Client: What is the target, and where does the binder sit?

Consultant: It is primosomal replication protein N from Derxia. The binder, a nanobody, covers a patch formed by the end of a helix, the loop after it, neighbouring strands and the C-terminal tail. Nothing here has been made or assayed, so all structures and binding effects are predictions.

Client: The target sequence is MTRESTATAQAPSNTVVLAAQIVERGQVRYTPAGVPVLELRLGHASQCIEAGAPRQVAFEAAAVALGPMALRADAAPAGCTLRFEGFLAQKSLKSKTLVIHITNISAPVADT

The starting nanobody, numbered sequentially along its chain, is EVQLVESGGGLVQAGGSLRLSCVASGITVSTNLMAWYRQPPGNERDWVATIYKSYIEYADSVKGRFTVSRDNAKNTLYLQMNSLEPEDTATYYCWDFQRNIWGQGTLVTVSS

Structure prediction before any mutation:
């Protein structure tokens, strides 16, 4: 008798939340299925806590937006800080380069 | 109908001050993410400042000289510009994130 654990009812998480500026933006292109695609570069700078101490963090990251999000990202002006949410994926099946797939753009801070 | 109307621009000598206004209708400045941008003659629009509820951020080039504020009763966004330099010469625009709407702009000219 084989004991198969029902694999978790939960998928593993893959979430990125980043306050960033659009520093470069390509042009909207369309897949053969007609889905809009936009490639971006996001700039980030912050102070993070690591091992109990502050650390200055700055970088640029590759990002992509698909569908309605591509059009939203295309309309956003560069320079101002926005909040980007999404997930990480490989640039292509044969690449180890990671890209942020943007699923939401909002105000740079959560405020109630 | 959504509209943003900037005013308060003009000619000022270096070291002087101006206060710009952005009167909004159809959106609520107290709850929306809004920003000031400027476009120097012959150049792209540059980000100046962002305000979202209690969150305020400034471009490095204007920190300590410019202050963004708002009057919720008048549904108006302000930009107080002090210690003006010739490099601040530009058309100044307000922008609303939610509707992706720009005003018509107000020209600021800083003479040396």
């Amino acid at each position: 008798m084989t004991r198969e654990s029902t694999a978790t009812a939960q998928a593993p998480s893959n979430t990125v939340v980043l306050a960033a500026q659009i520093v470069e933006r390509g042009q909207v292109r369309y897949t053969p299925a007609g889905v809009p695609v936009l490639e971006l570069r996001l700039g980030h700078a912050s102070q993070c806590i690591e091992a109990g101490a502050p650390r200055q963090v700055a970088f640029e990251a590759a990002a992509v937006a698909l569908g309605p999000m591509a059009l939203r990202a295309d309309a956003a002006p560069a320079g101002c800080t926005l909040r980007f949410e999404g997930f990480l994926a490989q640039k292509s099946l044969k690449s180890k380069t990671l890209v942020i797939h943007i699923t939401n753009i909002s105000a740079p801070v959560a405020d109630t | 109908e959504v509209q943003l109307v900037e005013s308060g621009g003009g000619l000022v000598q270096a070291g002087g001050s101006l206060r710009l206004s952005c009167v909004a209708s159809g959106i609520t400045v107290s709850t929306n993410l809004m920003a000031w941008y400027r476009q120097p003659p012959g150049n792209e629009r540059d980000w100046v400042a962002t305000i979202y509820k209690s969150y305020i951020e400034y471009a490095d080039s204007v920190k300590g000289r410019f202050t963004v504020s708002r009057d919720n009763a008048k549904n108006t966004l302000y930009l107080q510009m002090n210690s003006l330099e010739p490099e601040d010469t530009a058309t100044y625009y307000c922008w609303d994130f939610q509707r992706n709407i720009w005003g018509q702009g107000t020209l600021v000219t800083v003479s040396s």

How do they meet?

Consultant: The nanobody's Y37, W47, W95 and W102 gather around target loop residues P77 to C80, and its E57 hydrogen-bonds to T81. Its L33, Y52 and Y55 lie along target A107 to V109. In CDR3, F97 rests against target R72, L82, I105 and S106, and N100 against A75.

Client: What does L33F/N100M do, in CDR1 and CDR3?

Consultant: It outperforms the start in silico and becomes the working design. F33 keeps leucine's contacts with target A107 and P108 and adds L82. M100 extends from target A75 to R72 and A76, while binder F97 loses its hydrogen bond and packing with R72. Broader nonpolar coverage probably helps, though neither swap can be credited alone.

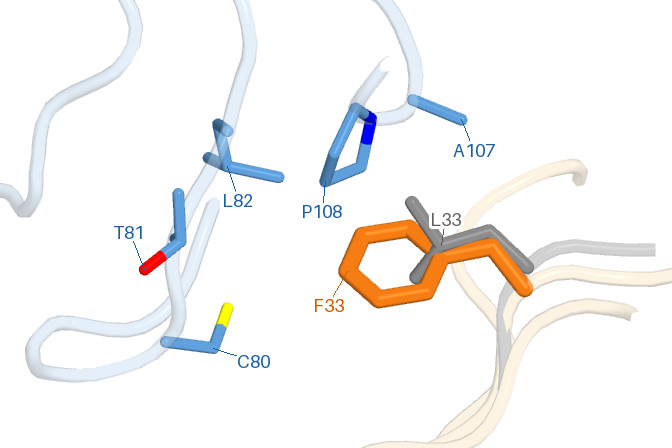
L33F near target L82, A107 and P108, with the old side chain gray, the new one orange and target residues blue. In every panel, a dashed line is a polar contact in that particular model; the description keeps to bonds found in a majority of the models.

Client: What about W95R, in CDR3?

Consultant: It is expected to be a much weaker binder. Tryptophan lies against target P77 and C80, whereas the arginine variant has no reliable placement. A flexible, charged chain is probably a poor substitute for a flat ring on this nonpolar spot.

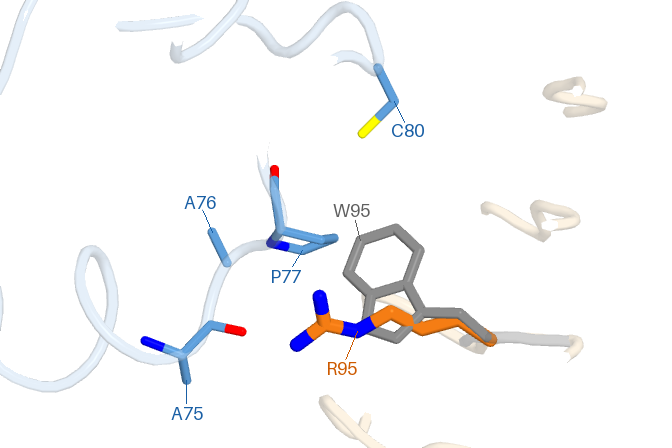
W95R overlaid on the earlier pose, with target A75, A76, P77 and C80.

Client: And W95N?

Consultant: The predicted effect is strongly negative, and again the binding mode is uncertain. Asparagine is uncharged, but likely too small and polar to cover target P77 and C80.

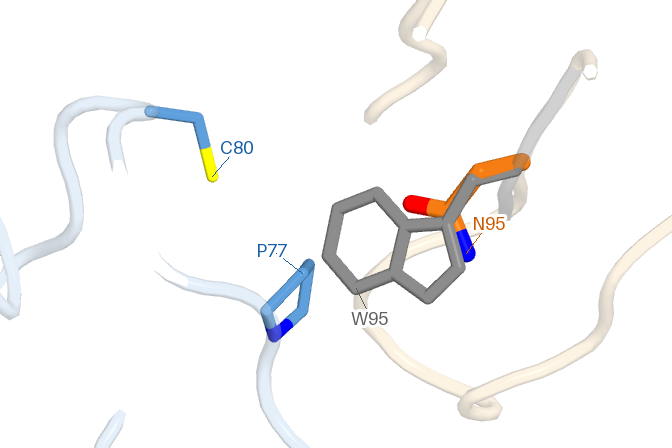
W95N overlaid on the earlier pose, beside target P77 and C80.

Client: How does M100D fare?

Consultant: It is predicted to destabilize the complex severely. Methionine spans target R72, A75 and A76; with aspartate, no dependable arrangement emerges. Despite the nearby arginine, a short carboxylate may be costly to strip of water beside the alanines.

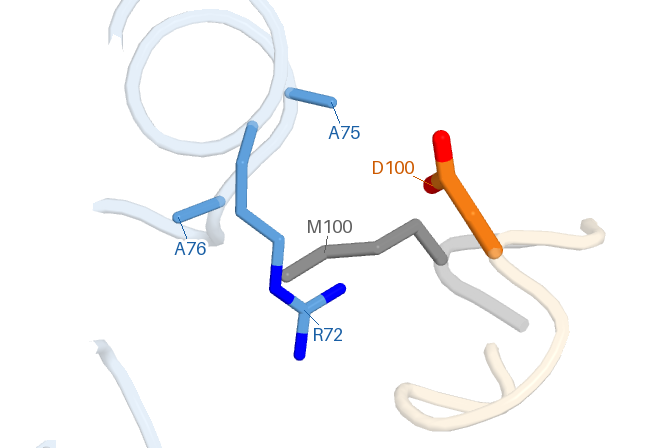
M100D with target R72, A75 and A76.

Client: What happens with F97K/M100N?

Consultant: That design underperforms badly in silico, and its position on the target is unresolved. It removes the ring lying against target L82, I105 and S106, along with the methionine on the helix end. The starting nanobody tolerates N100, so I suspect the lysine's charge, but the swaps aren't separated.

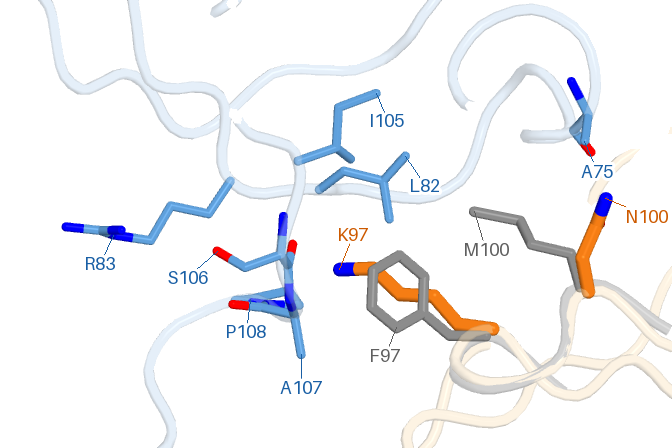
F97K/M100N overlaid on the earlier pose, with target A75, L82, I105 and S106.

Client: And Q98E, also in CDR3?

Consultant: This swap is predicted to strengthen binding, so it joins L33F/N100M in the working design. Glutamine and glutamate both only graze target R72. Longer-range attraction to the arginine is plausible, but direct contacts don't explain the gain.

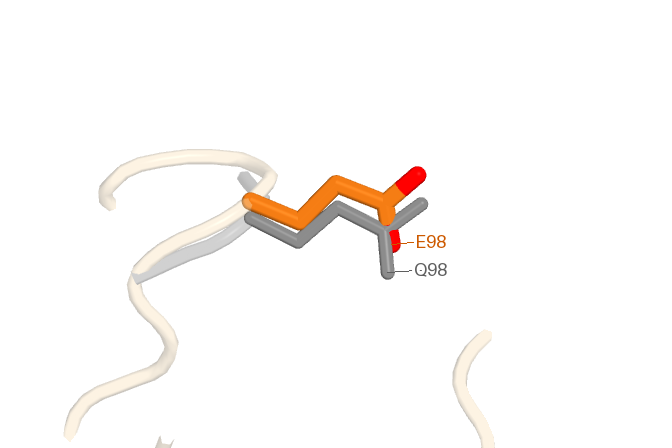
Q98E, with no target residue close enough to be drawn.

Client: What does F97L do?

Consultant: Predicted binding is essentially unchanged, and F97 stays. Leucine keeps target L82 and S106 and trades I105 for A107, while target C80 loses binder W95 and gains F33. An aromatic ring seems dispensable if another nonpolar side chain fits.

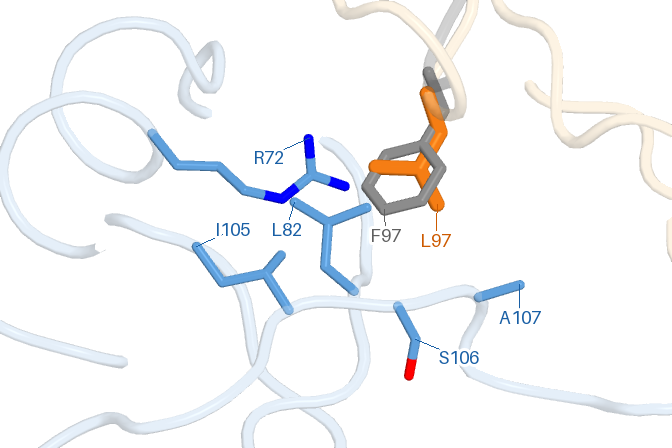
F97L among target L82, I105, S106 and A107.

Client: And its isomer, F97I?

Consultant: That is expected to be a far weaker binder. Isoleucine holds only target S106, losing L82 and I105, and binder W95 loses C80. Branching next to the backbone may keep it from L82, which both phenylalanine and leucine reach.

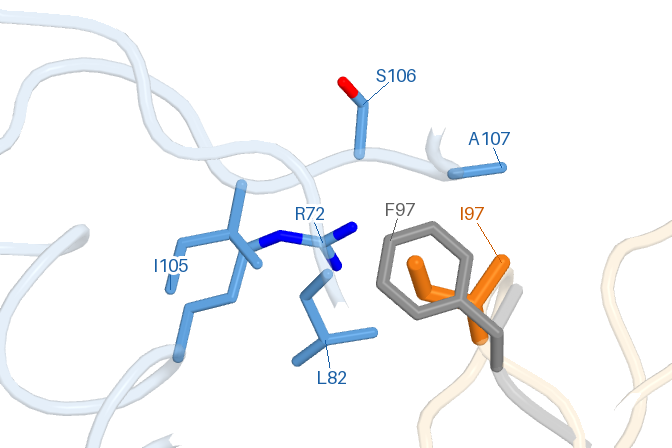
F97I among target L82, I105, S106 and A107.

Client: How about M100V?

Consultant: It underperforms the working design in silico. Valine touches only target A75, giving up R72 and A76. Binder F97 regains its backbone hydrogen bond and packing with R72, but W95 loses C80. Valine is probably too short to cover the helix end.

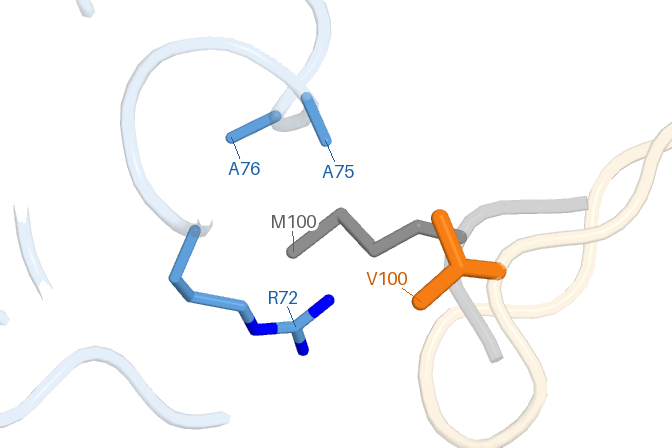
M100V beside target R72, A75 and A76.

Client: What about M100I?

Consultant: The predicted effect is negative. Isoleucine retains target R72 and A75 but misses A76, and binder W95 again loses C80. Methionine's long, unbranched chain appears to follow this surface better.

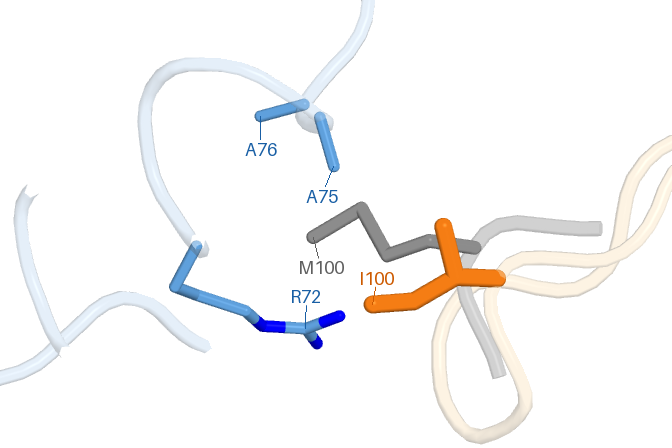
M100I beside target R72, A75 and A76.

Client: What does T50S do, in CDR2?

Consultant: It is predicted to stabilize the complex and is carried into the working design. Serine, like threonine, makes only marginal contact with target C80. Dropping a methyl group might ease crowding, but the contacts show no clear cause.

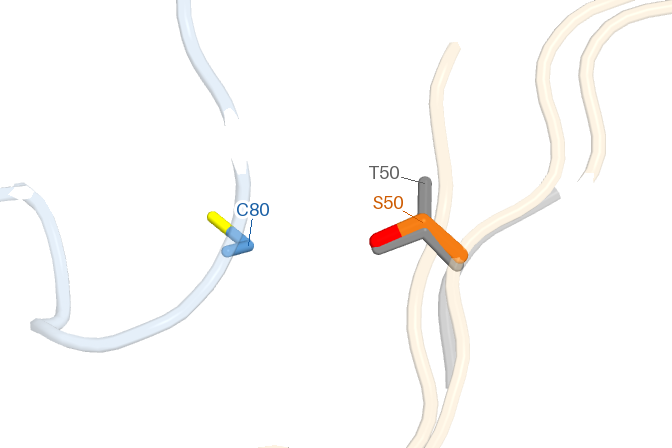
T50S near target C80.

Client: And W95Y?

Consultant: It is predicted to weaken binding sharply. Tyrosine keeps target P77 but loses C80. Binder F97 picks up P77, but W102 loses it, M100 loses A76, and Y37 loses a hydrogen bond to the C80 backbone that the working design has. Tryptophan's larger ring seems to support the surrounding contacts too.

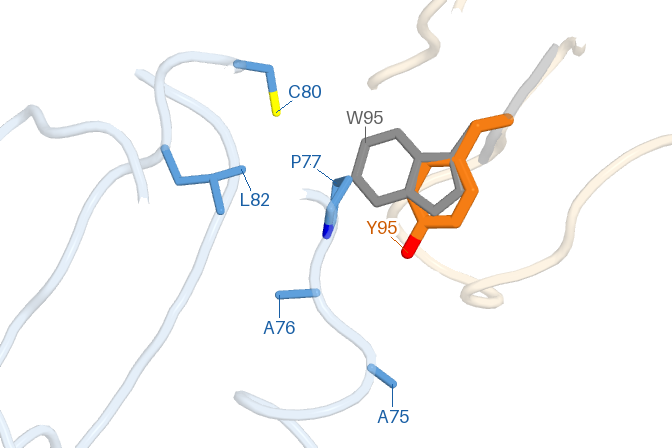
W95Y with target A76, P77, C80 and L82.

Client: What about W95E?

Consultant: In silico it underperforms by a wide margin, with no trustworthy binding geometry. Glutamate presumably cannot replace the ring's packing against target P77 and C80, so neither charge suits this position.

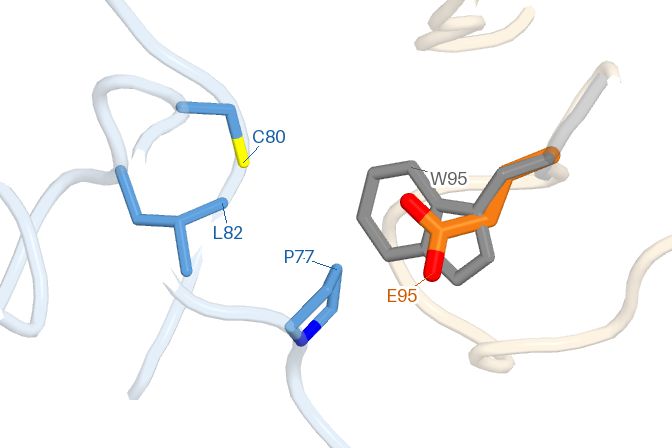
W95E overlaid on the earlier pose, with target P77, C80 and L82.

Client: How does Y55T/F97W do, across CDR2 and CDR3?

Consultant: The predicted effect is heavily negative. T55 exchanges tyrosine's packing on target P108 for a hydrogen bond to the D111 backbone. W97 keeps phenylalanine's partners and adds R72 and P77. However, binder Y37 and W95 lose their links to C80, and M100 loses A76. The bulkier ring may displace its neighbours, though losing the tyrosine could matter as much.

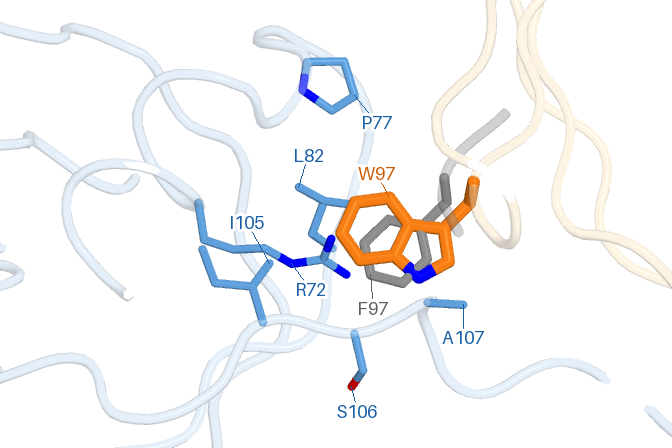
F97W among target R72, P77, L82, I105 and S106.

Client: And S54N, in CDR2?

Consultant: It performs about the same in silico, so S54 stays. Serine touches target D111 and hydrogen-bonds to its backbone, while asparagine makes no lasting contact. That bond near the chain's end apparently contributes little.

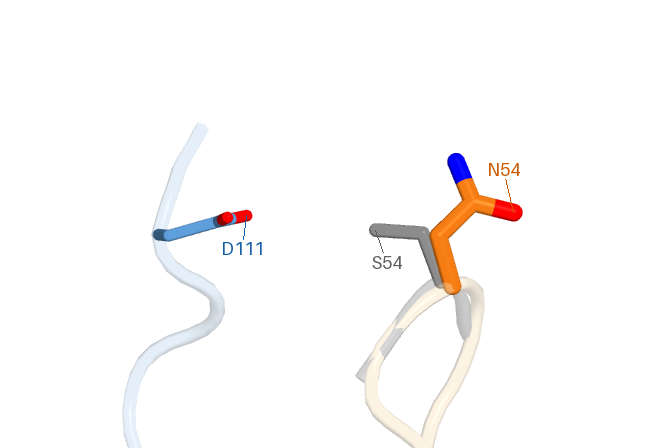
S54N near target D111.

Client: What happens with F97L/M100W?

Consultant: The pair is predicted to destabilize the complex greatly. W100 keeps methionine's partners and adds target I105, but L97 holds only S106 and A107, losing L82 and I105. Binder Y37 gains A78, while K53 loses A110 and W95 loses C80. F97L alone is neutral in the earlier design, so I suspect tryptophan's bulk or the combination.

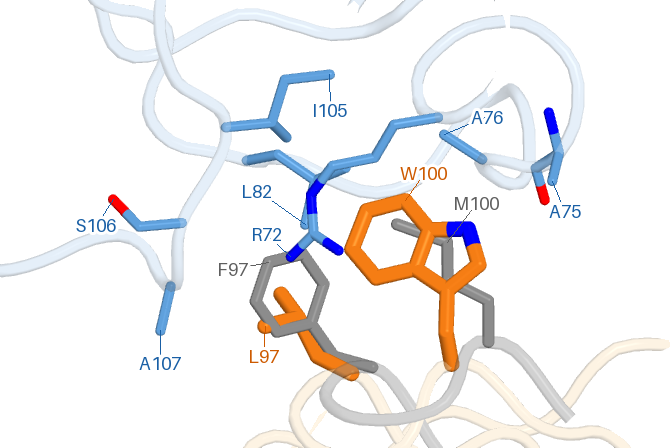
F97L/M100W with target R72, A75, A76, L82, I105, S106 and A107.

Client: And F33Y, in CDR1?

Consultant: The predicted effect is neutral, and F33 stays. Tyrosine keeps target L82, A107 and P108 and adds a hydrogen bond to the T81 backbone. That bond may only repay the cost of taking the hydroxyl out of water.

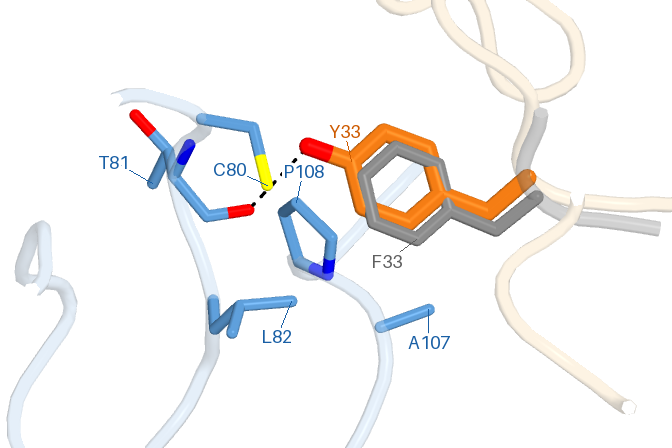
F33Y with target T81, L82, A107 and P108.

Client: Which design is best overall?

Consultant: The one carrying L33F/T50S/Q98E/N100M. It is expected to be a much stronger binder than the start, and its interface is modelled with confidence.

Its sequence is EVQLVESGGGLVQAGGSLRLSCVASGITVSTNFMAWYRQPPGNERDWVASIYKSYIEYADSVKGRFTVSRDNAKNTLYLQMNSLEPEDTATYYCWDFERMIWGQGTLVTVSS

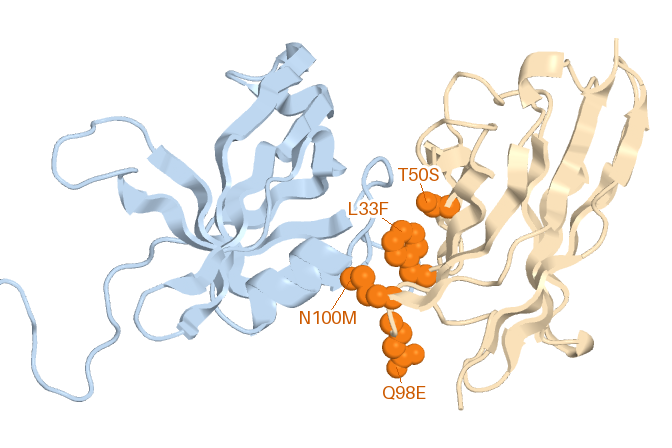
The final complex, with the target pale blue, the binder pale orange and side chains that differ from the start as orange spheres.

Client: So what does this target want from a binder?

Consultant: The predictions favor well-fitted nonpolar side chains at the centre. Binder position 95 wants tryptophan against target P77 and C80, and every replacement tried is predicted to weaken binding greatly. Position 97 wants phenylalanine or leucine reaching target L82. Position 100 does best with methionine across target R72, A75 and A76, and position 33 accepts phenylalanine or tyrosine over L82, A107 and P108. Binder Y37, W47, E57 and W102 surround the target's P77 to T81 stretch, though their importance is untested. At the margins, E98 and S50 are favored for reasons the contacts leave open.

The predictions argue against charged or small polar side chains at 95, aspartate at 100, and beta-branching at 97 or 100. Lysine at 97 and tryptophan at 97 or 100 are suspect, but appear only in paired swaps. Extra contacts are no guarantee either: a hydrogen bond gained at 33 or lost at 54 leaves predicted binding about the same.